User: The target is a DUF3887 domain-containing protein from Prevotellaceae: MKKSIFLSSVFLSLLLISCGQKHDAEKLISNFLDNNLVDNDIREKTFSDIDSTFYINDSIVNAMRTNARTNRLVKKEAQYGTEKVSGKLLFMSVKYRKNDGTMQKFTFYMDPELEEIVAFKQDAI
The starting nanobody, numbered sequentially along the chain, is: QVQLQESGGGLVQAGGSLRLSCAASGSISDNAIMTWYRQAPGKQREWVATMLSELSLYYASSVEGRFTLSRDNAKNTVYLQMNSLKPEDTAVYYCNLIQGRSQYWGQGTQVTVSS

The predicted pose of the binder on its target:
Amino acid sequence: MKKSIFLSSVFLSLLLISCGQKHDAEKLISNFLDNNLVDNDIREKTFSDIDSTFYINDSIVNAMRTNARTNRLVKKEAQYGTEKVSGKLLFMSVKYRKNDGTMQKFTFYMDPELEEIVAFKQDAI
Amino acid sequence: QVQLQESGGGLVQAGGSLRLSCAASGSISDNAIMTWYRQAPGKQREWVATMLSELSLYYASSVEGRFTLSRDNAKNTVYLQMNSLKPEDTAVYYCNLIQGRSQYWGQGTQVTVSS
Repeated sequence: MKKSIFLSSVFLSLLLISCGQKHDAEKLISNFLDNNLVDNDIREKTFSDIDSTFYINDSIVNAMRTNARTNRLVKKEAQYGTEKVSGKLLFMSVKYRKNDGTMQKFTFYMDPELEEIVAFKQDAI
Repeated sequence: QVQLQESGGGLVQAGGSLRLSCAASGSISDNAIMTWYRQAPGKQREWVATMLSELSLYYASSVEGRFTLSRDNAKNTVYLQMNSLKPEDTAVYYCNLIQGRSQYWGQGTQVTVSS
């Protein structure tokens, strides 16, 4: 019984940490959308689970940032976190509906501390 | 586990065209990142082009306007159409897939552009 209770407590603690990360990531993404997206007519947001990757490098970050600017997804003054990626990024996708009924999907990449958006990309629905 | 296989390389004269294929053994997700790299003898591997999604394509300045990415979801395949080829495009071309938490590499296909 004590071994089972100890394992349950550790498992519950890990779940609470995961829920906290998801909530923090959702807030970070929502703030970025509200402040930096050119077309921020956003309804009915649905977020994926949060996940991590080690394989997004500086070239891919630059590609995402350039694509977002070139396609005018973000305002001119949009601010990202550091350009240099030295390891793990967290990622989460968001889908939302616009007033005209169409759907948008983005995947966001964030630093492991969930302080800044590093980059994002538009995905197909 | 996804396996990637490049094909379509070969010998072509300058000004010619080739289409490279990168076929995946399983489904490619809608948010997968597909990248072509190339490596010439004695040089470091060089980024060529990235499909950030079906909607978002980005090219190195040395190939922009000459190379085009595309995707066939029914065949789980990404293509690199290479037009107006130059001798400096001679390299082994590798495809790379980032999907979820994972990264996969193909074994490469040789492209040789003669003068």
All structures and binding effects here are predictions from modelled interfaces, not measurements.

The binder's Leu52, in CDR2, rests against the target's Ala63, Met64, Asn67 and Lys121, with a backbone hydrogen bond to Lys121, while Leu57 only grazes Asn67. Is the L52V+L57I mutant predicted to bind the target more strongly?

Reply: No, it is predicted to bind more weakly, so the starting design remains the baseline. Val52 loses Asn67 and the hydrogen bond, and Ile57 makes no lasting contact. Valine may be too small for this site, though the mutations aren't separated.

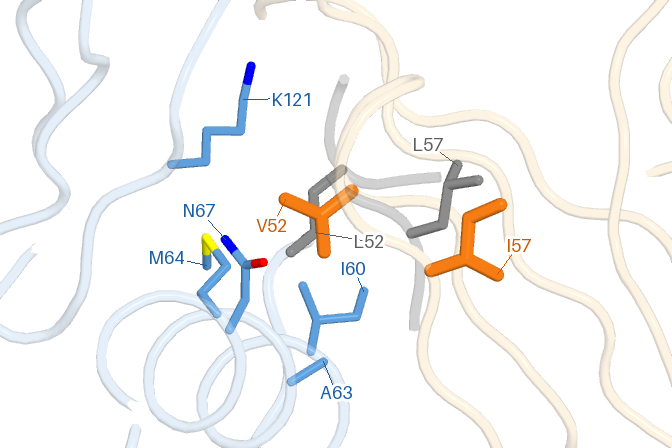
L52V+L57I near the target's Ala63, Met64, Asn67 and Lys121, with old side chains gray, new ones orange and target residues blue. Here and below, any dashes link polar atoms that lie close in one sampled model; some don't hold up in repeat predictions, and the text doesn't count them.

User: Next to Leu52, the binder's Ser53 hydrogen-bonds to the backbone of the target's Gln122. Choose one label for L52I+S53Q: beneficial, detrimental, or neutral.

Reply: Neutral, as modelled, so the baseline stands. Ile52 touches the same target residues as leucine, though without the backbone hydrogen bond, and Gln53 still bonds to Gln122. Similar size at 52 and a polar group at 53 probably suffice.

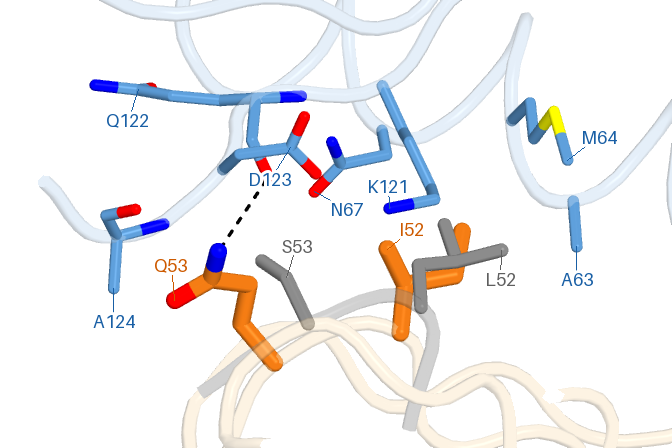
L52I+S53Q beside the target's Met64, Asn67, Lys121 and Gln122.

User: In CDR3, the binder's Arg101 lies against the target's Asp51 and forms a salt bridge with it. Does R101N improve or worsen predicted binding?

Reply: Neither; it looks neutral and isn't kept. Asn101 only brushes the target around Asp51, Ser52 and Tyr55. The salt bridge seems to add little, perhaps because water competes for both charges.

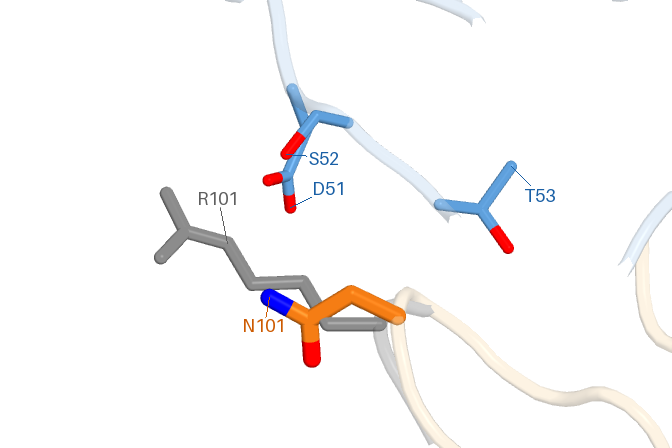
R101N near the target's Asp51, Ser52 and Thr53.

User: Tell me whether R101I, replacing that same salt-bridging arginine, leaves predicted binding better or worse than the baseline.

Reply: Worse, so arginine stays. Ile101 leaves Asp51 for the target's Phe54. Asparagine gave up the salt bridge without penalty, so the contacts don't readily explain this; a side chain branched close to the backbone may suit the loop poorly.

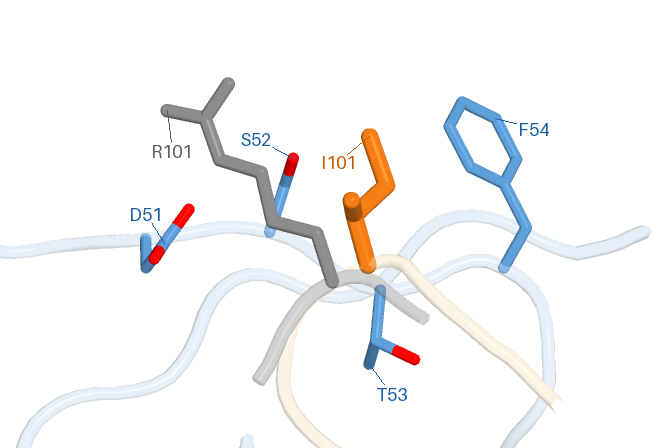
R101I with the target's Asp51 and Phe54.

User: The binder's Leu55 sits against the target's Gln122 and Ala124, and Leu52 against the helix and Lys121. Is L52F+L55V predicted to bind more strongly?

Reply: No, it appears comparable, and the baseline is unchanged. Phe52 holds Ala63, Met64 and Lys121 but loses Asn67 and the backbone hydrogen bond, while Val55 just skims Gln122. Position 52 seems to accept a larger hydrophobic residue, although the two effects could be cancelling.

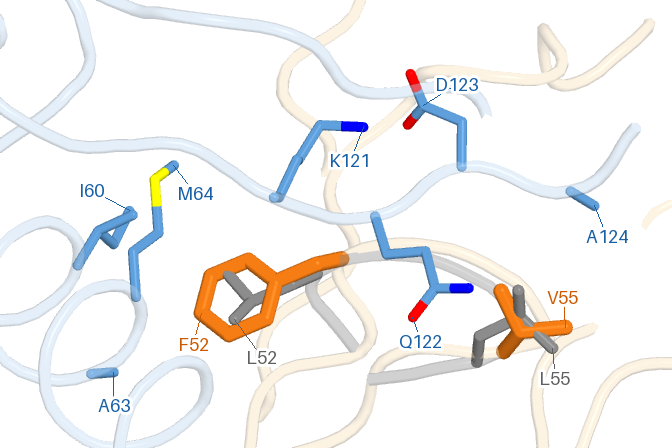
L52F+L55V near the target's Ala63, Met64, Lys121 and Gln122.

User: The binder's Gly100 lightly touches the target's Thr53 and Phe91, and Gln103 leans on its Tyr55. Is G100S+Q103V beneficial, detrimental, or neutral?

Reply: Detrimental in the prediction, so it is dropped. Ser100 remains peripheral and Val103 still meets Tyr55, but the binder's Ile33 loses the target's Ile60. Losing glycine's flexibility might reshape CDR3, though either mutation could be responsible.

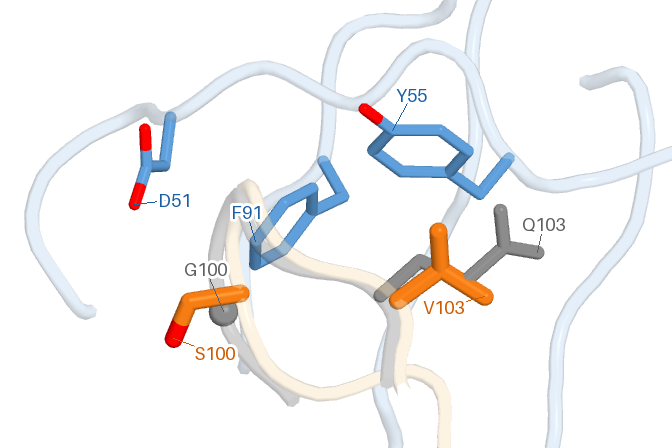
G100S+Q103V with the target's Asp51, Tyr55 and Phe91.

User: Can you tell me whether L55I, at the binder leucine touching the target's Gln122 and Ala124, improves or worsens binding?

Reply: It is predicted to improve it, and becomes the baseline. Ile55 adds Asp123 to those contacts, and the binder's Arg101 gains a hydrogen bond to the target's Ser52. Isoleucine's shape may fit the target's C-terminal stretch more closely here.

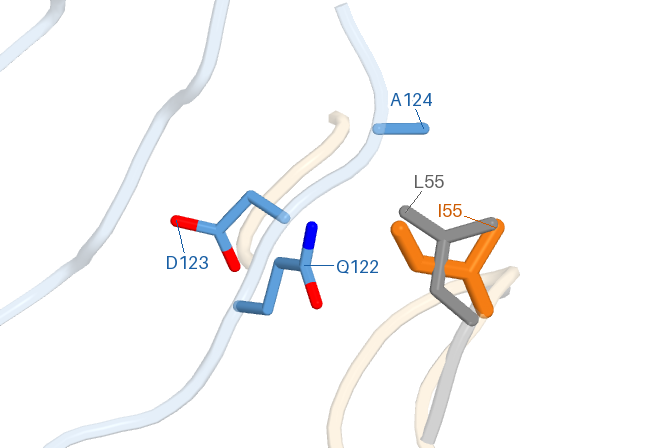
L55I along the target's Gln122, Asp123 and Ala124.

User: In CDR1, the binder's Ile33 nestles against the target's Ile60 and Lys121. Does I33F leave binding better or worse than the baseline?

Reply: Worse, by prediction, so Ile33 stays. Phe33 additionally reaches the target's Ile56, Met64 and Tyr109, but the binder's Asn31 loses its backbone hydrogen bond to Lys121, and Ile98 loses Ile56. The ring is probably too bulky, making its contacts at its neighbours' expense.

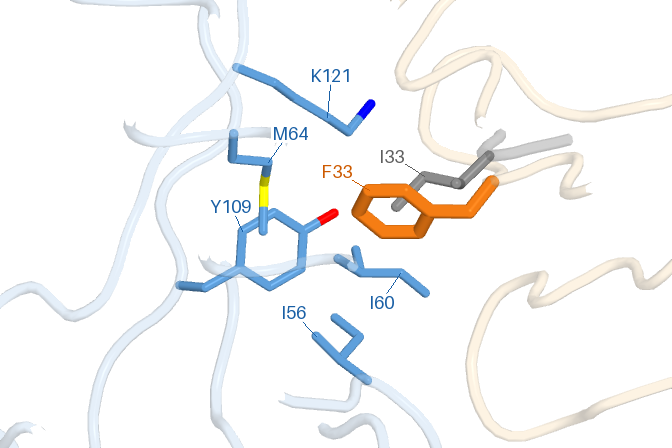
I33F among the target's Ile56, Ile60, Met64, Tyr109 and Lys121.

User: The binder's Arg101 now engages the target's Asp51 and Ser52, while Gln103 lies on Tyr55. Is R101S+Q103E predicted to bind more strongly?

Reply: No, it looks about equal and isn't adopted. Ser101 makes only glancing contacts, and Glu103 keeps Tyr55, presumably because glutamate is shaped much like glutamine. The salt bridge again seems dispensable.

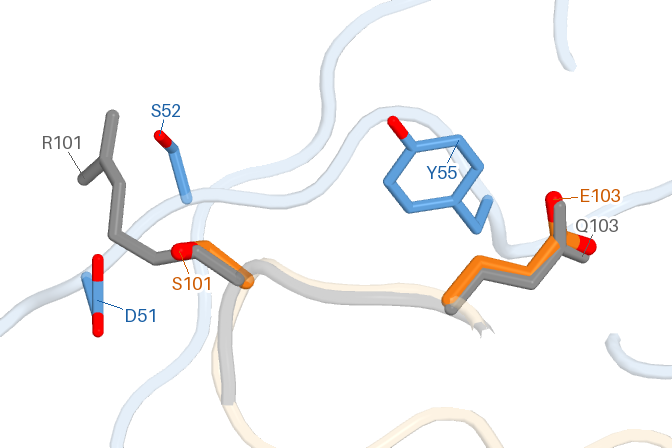
R101S+Q103E near the target's Asp51, Ser52 and Tyr55.

User: The binder's Asn31 hydrogen-bonds to the target's Thr107 and, through its backbone, to Lys121; Ile33 touches Ile60 and Lys121. Which label fits N31S+I33E: beneficial, detrimental, or neutral?

Reply: Detrimental, by a large predicted margin, so the baseline holds. Ser31 has no stable contact, Glu33 merely grazes Ile56 and Tyr109, and the binder shifts on the target, pulling its Leu52 off Ala63 and Asn67. A charge against a hydrophobic patch is a likely cause, but the lost Asn31 bonds may matter too.

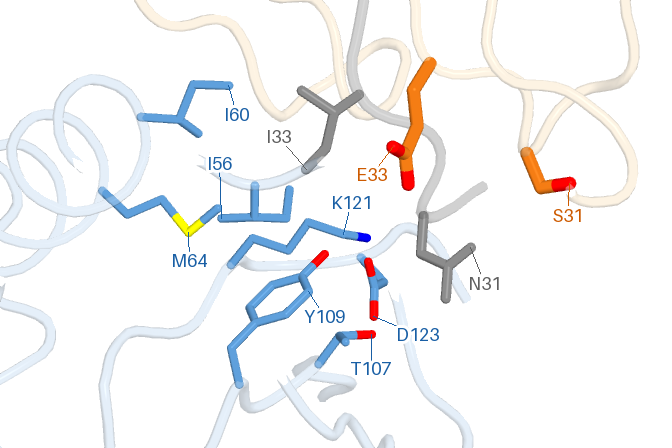
N31S+I33E near the target's Ile60, Thr107, Tyr109 and Lys121.

User: The binder's Met34 has no consistent target contact, and Tyr58 lies on the target's helix at Ala63 and Thr66. Does M34V+Y58V improve or worsen binding?

Reply: It improves predicted binding, and both mutations join L55I in the baseline. Val34 stays off the target, while Val58 adds Asn67. The binder's Asn31 gains Asp123 and a hydrogen bond to the Ala124 backbone, though its Asp30 loses a salt bridge to Lys105. Removing the ring may let the binder settle closer, or Val34 may adjust CDR1 from within; neither can be credited alone.

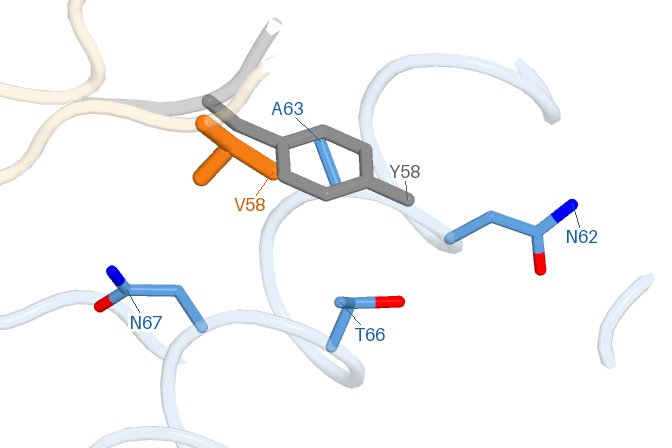
Y58V beside the target's Ala63, Thr66 and Asn67.

User: With the binder's Ser53 bonded to the target's Gln122 backbone and Arg101 paired with Asp51, does S53T+R101E leave binding better or worse?

Reply: Worse, as computed, and it is set aside. Thr53 loses the hydrogen bond, the binder's Leu52 loses its bond to Lys121, and Glu101 puts a negative charge beside Asp51. Either a disturbed CDR2 or charge repulsion could explain it.

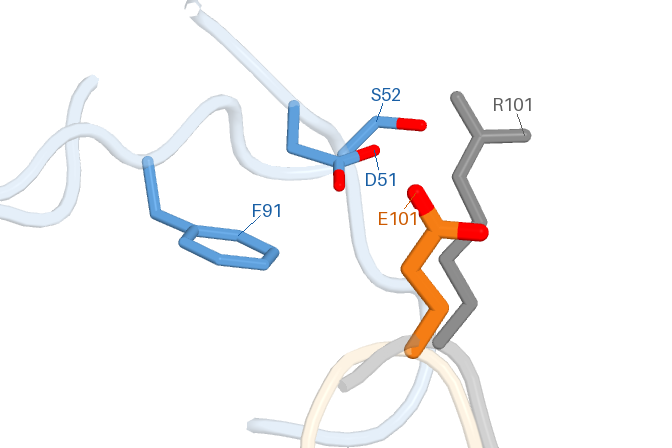
R101E near the target's Asp51, Ser52 and Phe91.

User: The binder's Ile55 spans the target's Gln122 to Ala124, and Arg101 still pairs with Asp51. Is I55L+R101S predicted to bind more strongly?

Reply: No, it appears comparable, so the baseline stays. Leu55 now covers the same stretch, and Ser101 hydrogen-bonds to Asp51 and the Ser52 backbone. Isoleucine's earlier advantage may depend on context, or serine may be offsetting its loss.

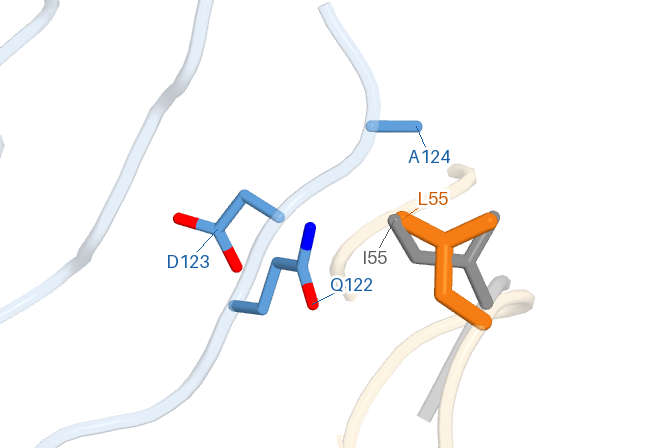
I55L along the target's Gln122, Asp123 and Ala124.

User: Choose a label for R101E alone, which reverses the binder's charge facing the target's Asp51: beneficial, detrimental, or neutral.

Reply: Neutral in the model, and it isn't kept. Glu101 sits near the like-charged Asp51 at no evident cost. That points to S53T, alone or in combination, as the problem in S53T+R101E.

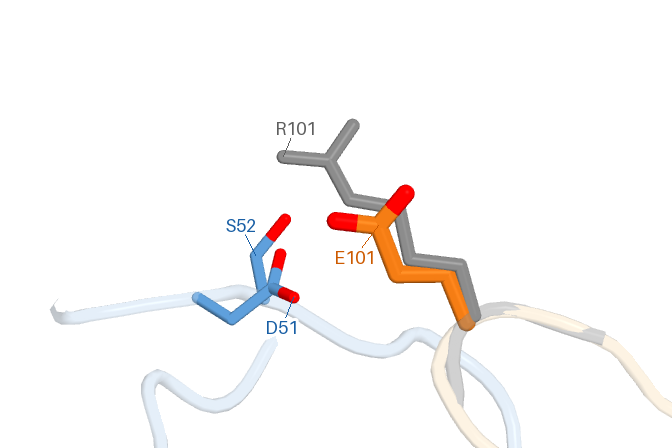
R101E beside the target's Asp51 and Ser52.

User: The binder's Leu57 skims the target's Asn67, and Ile98 rests on its Tyr55. Does L57V+I98Y improve or worsen binding?

Reply: Neither; the prediction is about level, leaving the baseline in place. Val57 remains marginal. Tyr98 keeps Tyr55, adds Ile56 and hydrogen-bonds to Thr53, but the binder's Ser56 loses its bond to the Gln122 backbone. Gains and losses may balance.

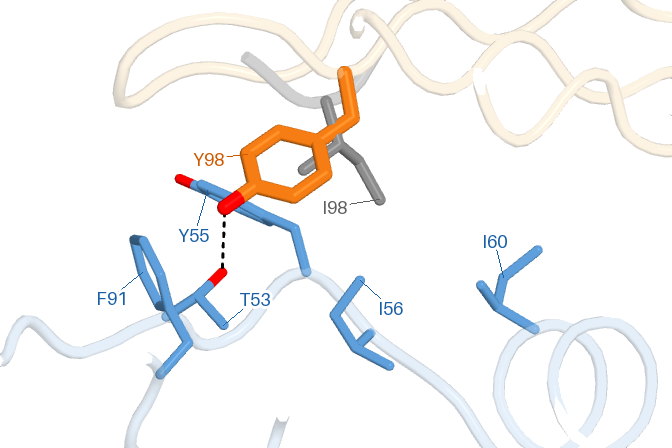
I98Y near the target's Thr53, Tyr55 and Ile56.

User: Does L57Q, at that binder leucine on the fringe of the target's Asn67, leave binding better or worse?

Reply: Neither; predicted binding looks about equal, and leucine stays. Gln57 touches Asn67 just as faintly, so this position probably lies too far out for polarity to matter.

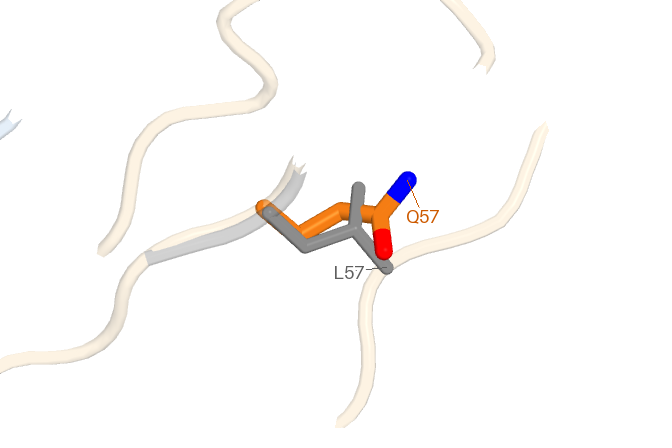
L57Q, with no target residue close enough to be drawn.

User: R101M removes the binder's charged partner for the target's Asp51. Is it predicted to bind more strongly?

Reply: No, it appears comparable and isn't carried forward. Met101 only brushes Asp51, Ser52 and Tyr55. Since methionine is tolerated, hydrophobicity alone is unlikely to explain the isoleucine result.

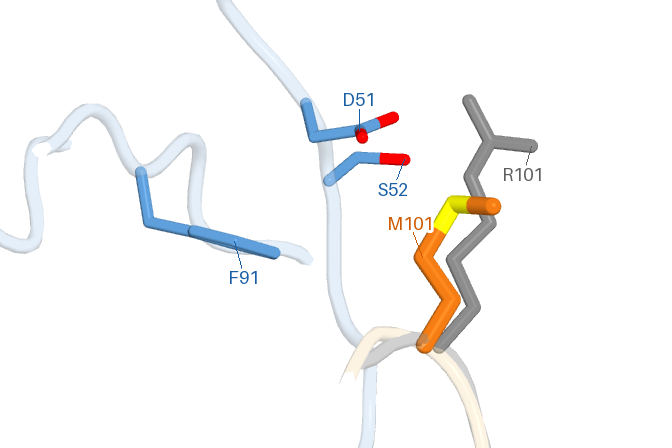
R101M near the target's Asp51, Ser52 and Phe91.

User: The binder's Val58 touches the target's Ala63, Thr66 and Asn67, and Arg101 bridges to Asp51. Is V58G+R101S beneficial, detrimental, or neutral?

Reply: Neutral, as predicted, so the baseline stands. Gly58 loses those contacts, but the binder's Leu52 regains Ala63 and its Leu57 backbone bonds to Asn67. Ser101 again bonds to Asp51 and Ser52. Neighbours seem able to compensate, suggesting valine's own contacts aren't essential.

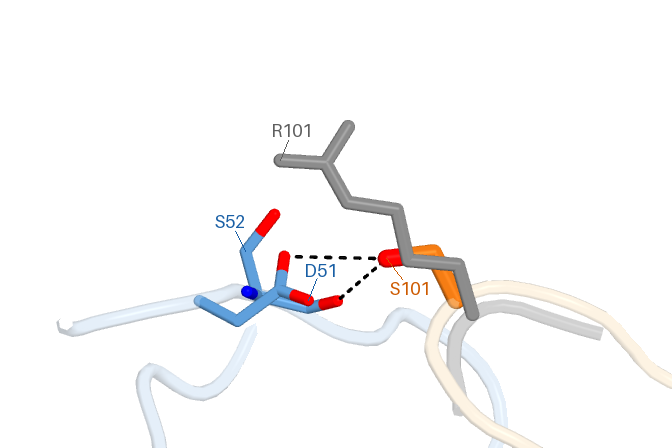
R101S beside the target's Asp51 and Ser52.

User: Does R101Y, putting a ring where the binder's arginine meets the target's Asp51, improve or worsen binding?

Reply: Neither; it is predicted to be neutral, and arginine stays. Tyr101 lies against Asp51 and hydrogen-bonds to it, plausibly standing in for arginine, while the binder's Val58 loses Asn67.

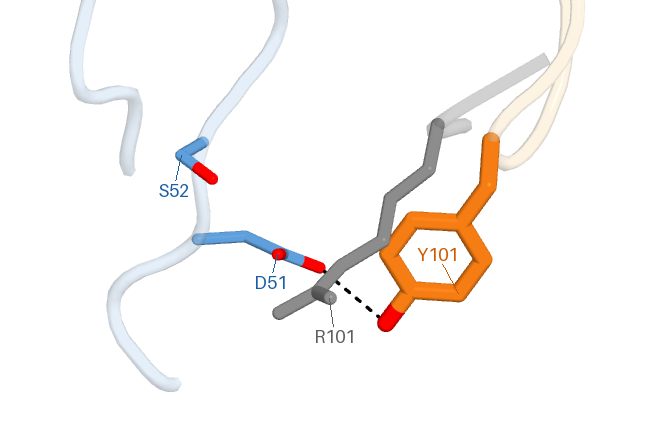
R101Y with the target's Asp51 and Ser52.

User: Which design is best overall, and what does this target want from a binder?

Reply: The best is M34V+L55I+Y58V, predicted to bind far better than the start, with a confidently modelled interface: QVQLQESGGGLVQAGGSLRLSCAASGSISDNAIVTWYRQAPGKQREWVATMLSEISLVYASSVEGRFTLSRDNAKNTVYLQMNSLKPEDTAVYYCNLIQGRSQYWGQGTQVTVSS

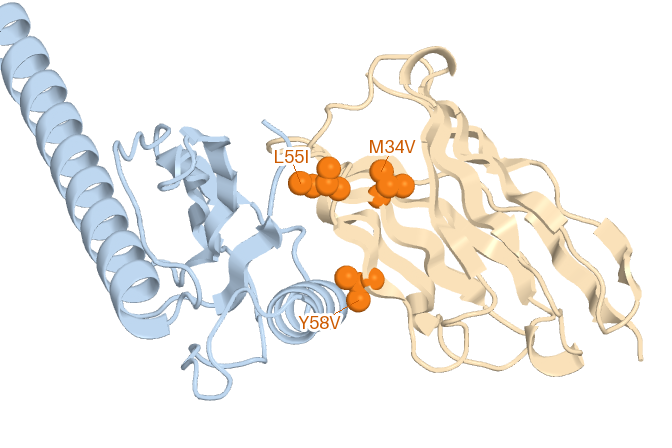
The whole final complex, with the target pale blue, the binder pale orange and the side chains that differ from the start as orange spheres.

The predictions favor hydrophobic residues against the target's Ile60, Met64 and Lys121: isoleucine at binder position 33, and leucine or something at least as large at 52. Along the target's Lys121 to Ala124, they favor keeping the hydrogen bonds from the binder's Asn31 and Ser53, with isoleucine or perhaps leucine at 55. Valine at 58, together with Val34, does better than the original pair.

The binder's Ile98 and Gln103 cover the target's Tyr55, while framework residues Tyr37 and Trp47, never varied, meet Asn57 and the helix. Positions 57 and 101 are permissive, and the salt bridge to Asp51 appears optional.

The predictions argue against phenylalanine at 33 and isoleucine at 101. Less certainly, since they came in pairs, they disfavor glutamate at 33, valine at 52, threonine at 53 and G100S+Q103V. A fit that preserves neighbouring contacts appears to matter more here than added contacts or matched charges.